# A nanobody against an Aliidiomarina LytTR-type domain

The target, from an HTH LytTR-type domain-containing protein of Aliidiomarina: MFDIHQELFAAKSAPGIVEVIRLSNVSHIKASGNYVDFELLNGHVFHRMTLTRLKEQLPAHFIQVHRSFIINLAHLQRLQSELGRYTECVLTGGKTVPIGKQYRKMLLDLLRIDQSDHVD

The starting nanobody: EVQLVESGGGLVQPGGSLRLSCAASGVTSSRGLMGWFRQAPGKGREFVATHVNKNGGGRTNYADSVKGRFTISRDNAGNSVYLQMNSLRAEDTAVYYCLFVPMPPDSGRPLYAYWGQGTQVTVSS

Backbone model:
């Protein structure tokens, strides 16, 4: 246990290199080959891990919305709709992240929001 | 227009308690997610707790740092959310922000995340 479990994350950004990041500054995370890419307010940091394994290590407010993307709920501004379907998350700074078709129902269930084109 | 009004912040000694309230107005539905985040000086916004109402009962989530000490609840109408904070510590000092992600009128509309202006909680001897 430690006082930093919800705030700091040690990222293995290259062989033999560890960078410490503050999770509250992360808007979203993208899968990139054998690495995930943490998008920060002032840059980005790579971490050698699959997105699936990473999700298990993150606080609950980090939500996978696409096979390649996890968002931080603290940075969510809106879900953008196209043709009656939610297709993108809009985050702090106007950054956008796609919502995967297979993730749409799960995301809306997590938020307990009905979707008119789908039966719960 | 959606408005969130937070209240209940203040100065309290370590070990003390506070109850935060957040009321949403201007919404067409009480459904959706409500919750609390906090921001200490020099840090980003930190997750505290969320509550999702209706459609199979309420569901809560807490940050590990507050489990067992903080309790989130929501009124029967679903337009207000509360945070009971017990056994407060100096590290709980922060501006506490209310979050509301309401159900839109239909899926042709964007789903917005609304944030309140915050209420200060200070835990100091």

Numbering is sequential along each chain, with no antibody scheme applied. All structures and outcomes here are computational predictions, presumably reasonable, but not measured results.

In the starting complex, CDR3 runs alongside a target strand, with the backbones of binder Ala113 and Leu111 hydrogen-bonding to target Gln77 and Leu79. Binder Ser107 and Arg109 meet the target around Ser81, Gly84 and Tyr86. Next door, target His61, Leu73 and Ala74 support the nanobody's Phe37, Phe47, Leu99 and Trp115. Both chains have a Leu111, and the target's lies against CDR1 Leu33. The starting sequence is our initial lead.

## 1. A113S

The short version for A113S: much worse predicted binding. Binder Ala113, in CDR3, packs against target Leu76 and Gln77 while pairing with the Gln77 backbone. The variant has no reliable pose, so we cannot inspect its contacts. Serine could make the same backbone bonds, which suggests that the difficulty is a hydroxyl in a snug, partly nonpolar spot.

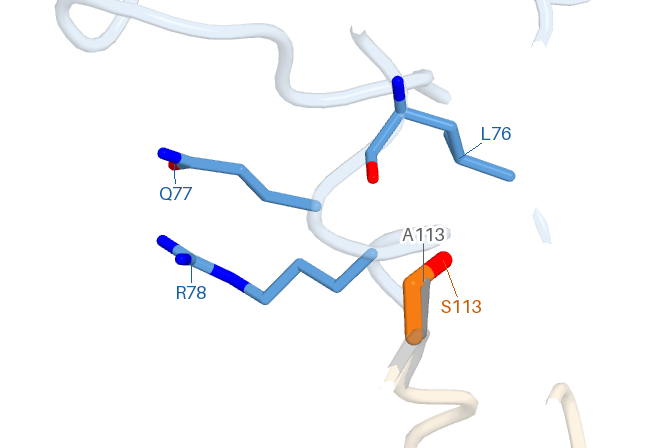
A113S laid onto the earlier pose, with the old side chain gray, the new one orange, and target Leu76, Gln77 and Arg78 blue. The close-ups each come from a single predicted structure, whose polar contacts are dashed; the text follows the consensus of the predictions, so the two can differ.

## 2. S107T

For S107T, the predicted binding outlook is neutral. Ser107 in CDR3 bonds to target Ser81 through its backbone, bonds to the Gly84 backbone through its side chain, and rests on Tyr86. Threonine keeps all of this and adds packing against Gly84. The extra methyl evidently fits but brings no clear gain, so the current lead keeps serine.

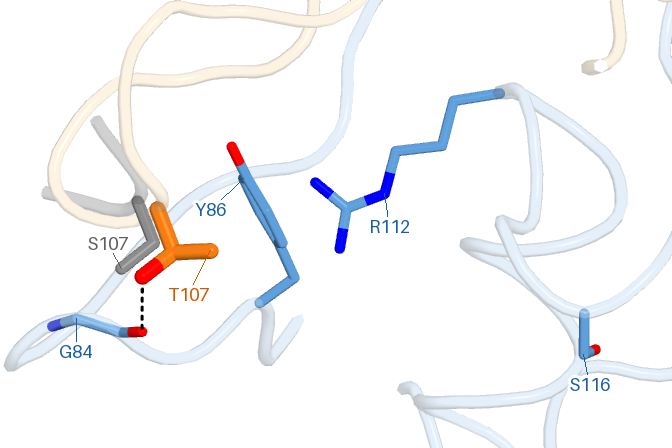
S107T with target Gly84, Tyr86, Arg112 and Ser116.

## 3. R59K + L111Y

After R59K + L111Y, predicted affinity falls sharply relative to the current lead. CDR2 Arg59 only grazes target Leu110, whereas binder Leu111 pairs with target Leu79 and packs on both that residue and Tyr86. No dependable pose emerges. A large, polar-tipped ring in the leucine's place is the natural suspect, but this pair does not separate the two replacements.

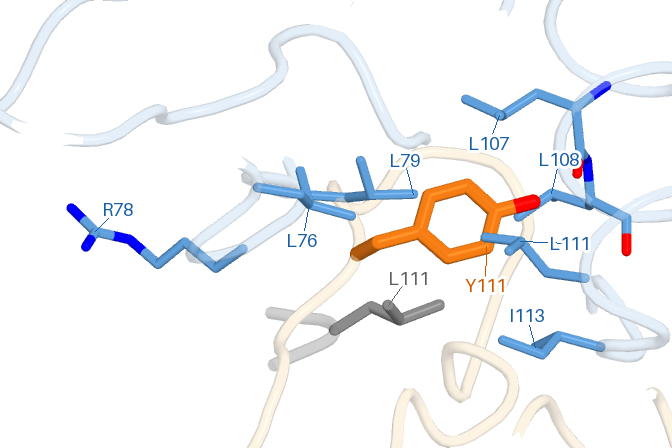
L111Y laid onto the earlier pose, among target residues including Leu76, Leu79, Leu111 and Ile113.

## 4. P104S

In short, P104S is predicted to bind far less well. CDR3 Pro104 hardly touches target Tyr86, so direct contact does little to explain why the nanobody can no longer be placed with confidence. Proline restricts the backbone, and its job may be to hold the loop in shape.

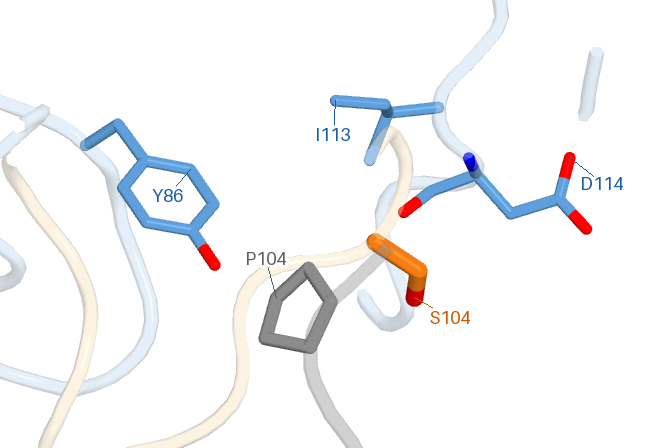
P104S laid onto the earlier pose, near target Tyr86, Ile113 and Asp114.

## 5. P110M

The computed outlook for P110M is strongly negative. Binder Pro110 skims target Leu79, Gln80, Ser81 and Tyr86, and sits between two CDR3 residues that make backbone bonds to the target. With methionine, the pose is uncertain. I would infer that the ring helps orient those neighbors, something a long, flexible side chain does poorly.

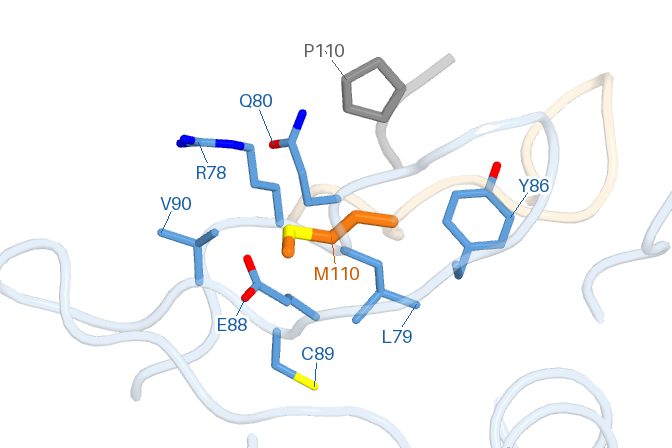
P110M laid onto the earlier pose, near target residues including Leu79, Gln80 and Tyr86.

## 6. L111F

Against the current lead, modelled affinity drops steeply with L111F. The leucine's packing on target Leu79 and Tyr86 gives way to a complex too uncertain to read. Phenylalanine is hydrophobic and has no hydroxyl, so this result and the tyrosine variant together point toward shape. A rigid ring probably cannot sit here while the backbone stays paired with the target strand.

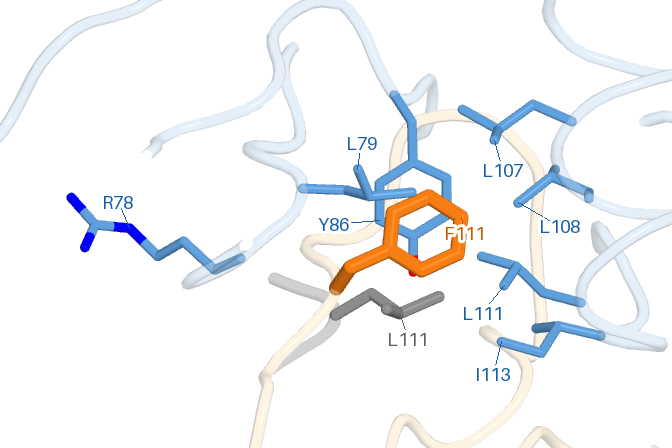
L111F laid onto the earlier pose, among target residues including Leu79, Tyr86, Leu111 and Ile113.

## 7. L33V + Y112W

The brief verdict on L33V + Y112W is that predicted binding is much weaker. CDR1 Leu33 packs on target Leu111, and CDR3 Tyr112 lies against target Arg78. Valine may fall short of its partner, or tryptophan may crowd the strand. With both changed and no trustworthy pose, we cannot tell.

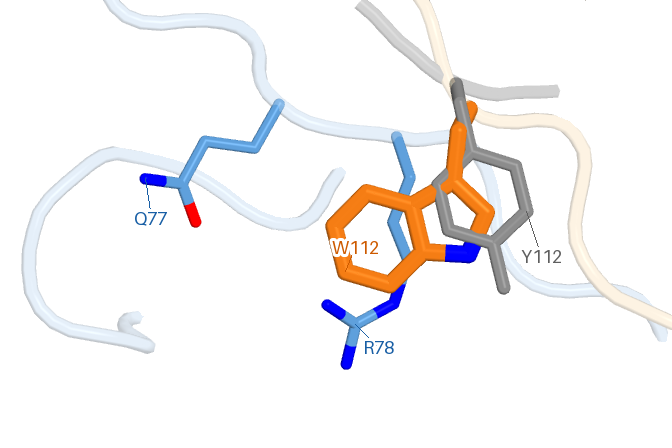
Y112W beside target Gln77 and Arg78.

## 8. S107N

For S107N, the expected binding outlook is negative. The serine's contacts with target Ser81, Gly84 and Tyr86 have no confidently modelled counterpart in the variant. Since threonine is tolerated, added bulk alone is a weak explanation. The polar amide may simply be a poor match for the surface around Gly84 and the tyrosine ring.

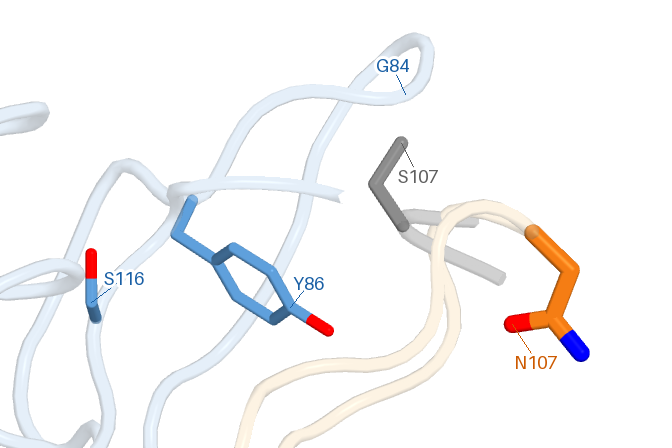
S107N with target Gly84, Tyr86 and Ser116.

## 9. G32K + M103F

Affinity is predicted to decrease greatly with G32K + M103F. CDR1 Gly32 brushes target Leu111, Arg112 and Ile113, while CDR3 Met103 has no persistent target contact. The variant fails to settle into a convincing pose. Lysine adds bulk and positive charge near an arginine, and phenylalanine could disturb the loop, so either may be responsible.

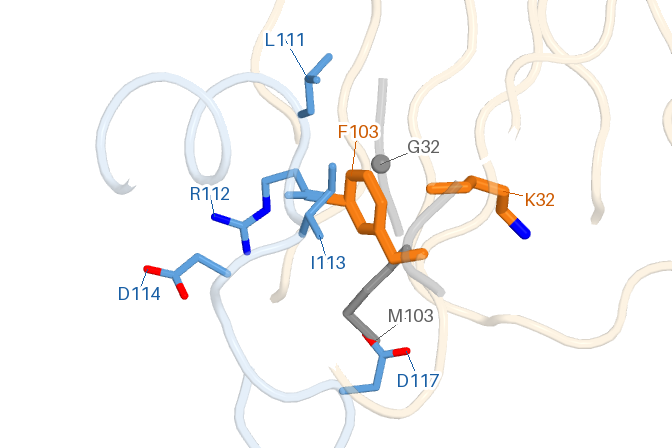
M103F and G32K near target Leu111, Arg112, Ile113, Asp114 and Asp117.

## 10. V52W + L99I

Put briefly, V52W + L99I is predicted to bind worse. CDR2 Val52 lightly touches target Leu110 and Arg112, and CDR3 Leu99 packs on target Leu73. The new pose is unreliable. Tryptophan demands much more room, while isoleucine moves the branch closer to the backbone, and either could upset the fit.

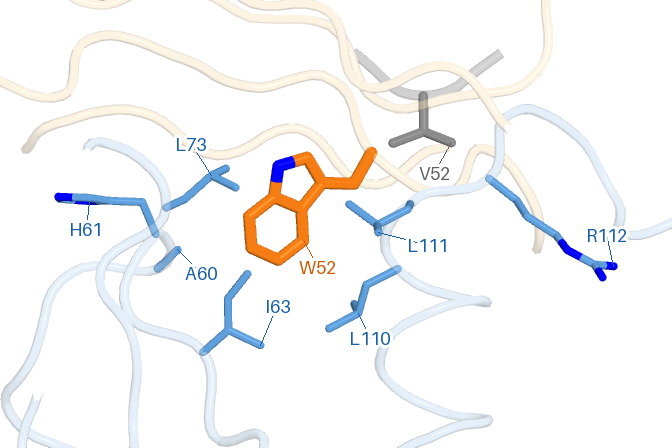
V52W among target residues including His61, Leu73, Leu110 and Arg112.

## 11. R59L + P104T

The predicted outlook for R59L + P104T is very unfavorable. Binder Arg59 and Pro104 make only glancing contact, with target Leu110 and Tyr86 respectively, yet the variant has no secure placement. Losing the proline could be enough, given P104S, and that leaves the effect of R59L unknown.

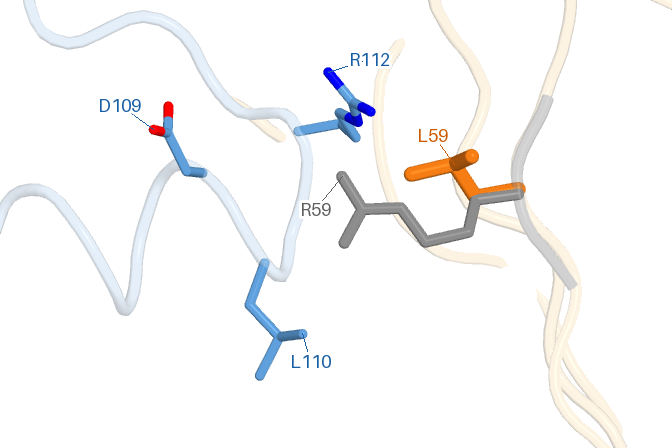
R59L laid onto the earlier pose, near target Asp109, Leu110 and Arg112.

## 12. G108Q

With G108Q, predicted affinity rises above that of the current lead. CDR3 Gly108 sits at the fringe of target Ser81 and Gly84, and glutamine extends this light contact to Leu83. So small a difference does not really explain the gain, though replacing glycine may steady the loop. This variant becomes the current lead.

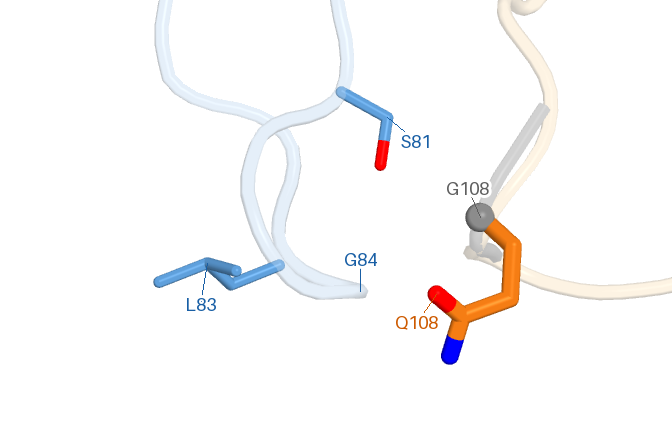
G108Q beside target Ser81, Leu83 and Gly84.

## 13. V52T + V101L

The short version for V52T + V101L: better predicted binding. In the current lead, binder Val52 packs on target Arg112, and the similarly shaped threonine does the same. In CDR3, Val101 scarcely reaches target Leu111, whereas leucine packs on both target Leu76 and Leu111. Fuller hydrophobic contact is a plausible cause, although neither replacement is tested alone. Both are carried forward.

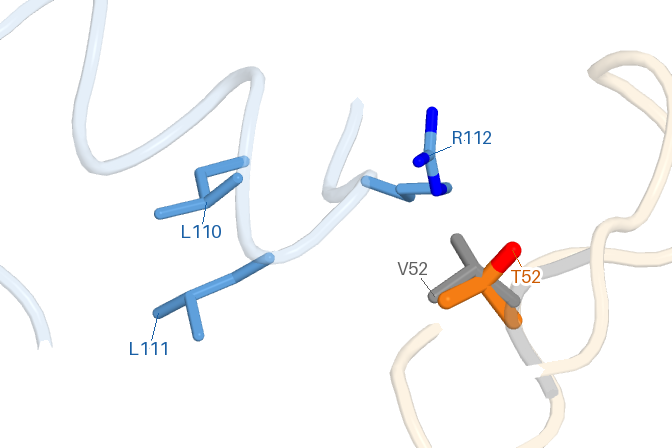
V52T beside target Leu110, Leu111 and Arg112.

## 14. R109G

The modelled binding outlook for R109G is negative. The backbone bond from CDR3 position 109 to target Tyr86 survives, but binder Ser107 loses its bonds to Ser81 and Gly84 and its packing on Tyr86. Binder Gln108 takes over the bond to Ser81. Glycine's flexibility probably lets the loop tip shift, and the current lead keeps arginine.

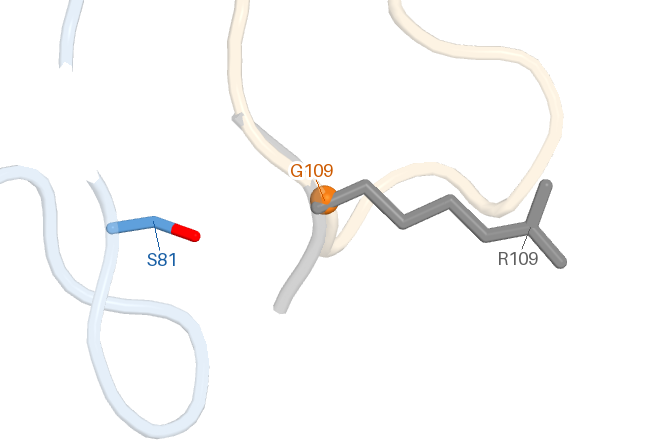
R109G with target Ser81.

## 15. P104S

Applied to the current lead, P104S again lowers predicted affinity by a wide margin. This time there is a pose to read: serine keeps the faint contact with target Tyr86 and also brushes Ile113. Farther off, framework Phe37 loses its packing on target His61, and the backbone bond from binder Gly44 moves from target Ser24 to Asn25. These distant shifts suggest that the proline influences how the whole nanobody sits.

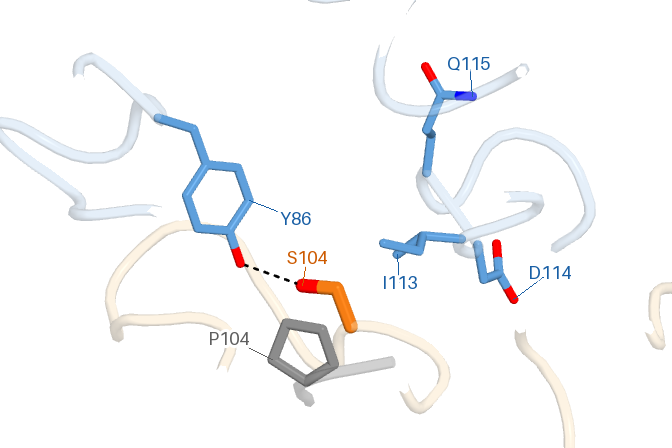
P104S near target Tyr86, Ile113, Asp114 and Gln115.

## 16. S107L

In brief, S107L is predicted to improve binding. Leucine gives up the side-chain bond to target Gly84, but keeps the backbone bond to Ser81 and the packing on Gly84 and Tyr86. It also reaches target Asp117, while framework Asn61 gains contact with target Ala60. The hydroxyl is therefore dispensable in this background. Broader nonpolar packing seems to repay its loss, which would fit asparagine faring poorly and threonine changing little. The replacement is kept.

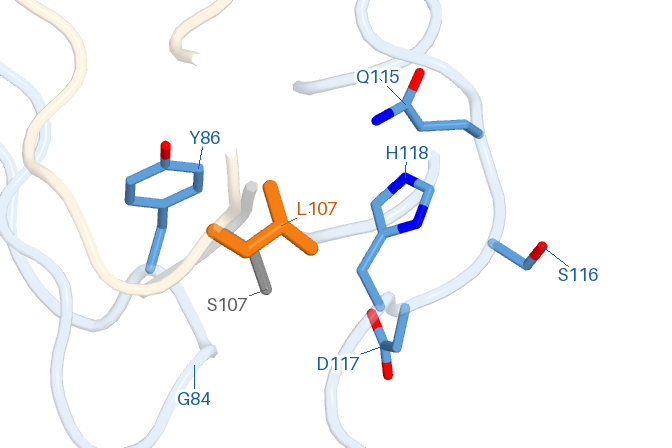
S107L with target residues including Gly84, Tyr86 and Asp117.

## What the target wants

The best design overall combines V52T + V101L + S107L + G108Q. It has a confidently modelled interface and is predicted to bind far better than the start.

Its sequence: EVQLVESGGGLVQPGGSLRLSCAASGVTSSRGLMGWFRQAPGKGREFVATHTNKNGGGRTNYADSVKGRFTISRDNAGNSVYLQMNSLRAEDTAVYYCLFLPMPPDLQRPLYAYWGQGTQVTVSS

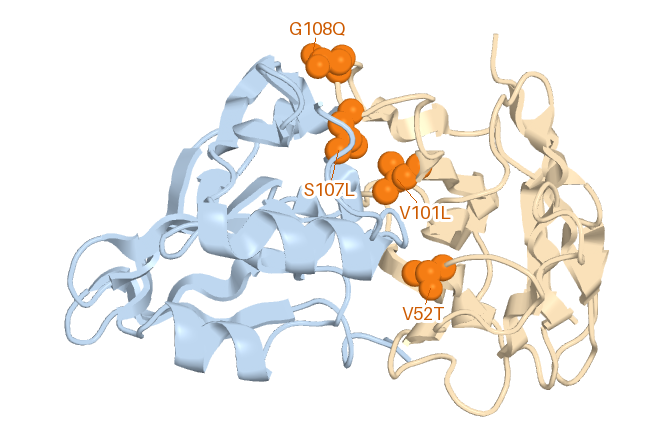
The final complex, with the target pale blue, the binder pale orange and the side chains that differ from the start as orange spheres.

The predictions favor a CDR3 that pairs with the target strand, with alanine at binder position 113 opposite Gln77, leucine at 111 opposite Leu79, and Tyr112 resting on Arg78. At the loop tip, they favor leucine at 107 against target Gly84 and Tyr86, and glutamine at 108, which in the final model bonds to the Gly84 backbone.

Aliphatic side chains appear to suit the patch formed by target Leu73, Leu76 and Leu111, which binder Leu33, Leu99 and Leu101 cover. Leu101 arrives together with Thr52, so neither can be credited alone. Framework Phe37, Phe47 and Trp115 supply aromatic packing around target His61 and Ala74, though no variant tests them. Some like charges also remain close, including binder Lys43 near target Arg22 and binder Lys54 and Arg59 near target Arg112, at an unknown cost.

In the binder, the predictions argue against an aromatic ring at 111, serine at 113, asparagine at 107 and glycine at 109. They also favor keeping Pro104 and Pro110, which have little contact with the target but seem to shape the loop that carries much of the interface.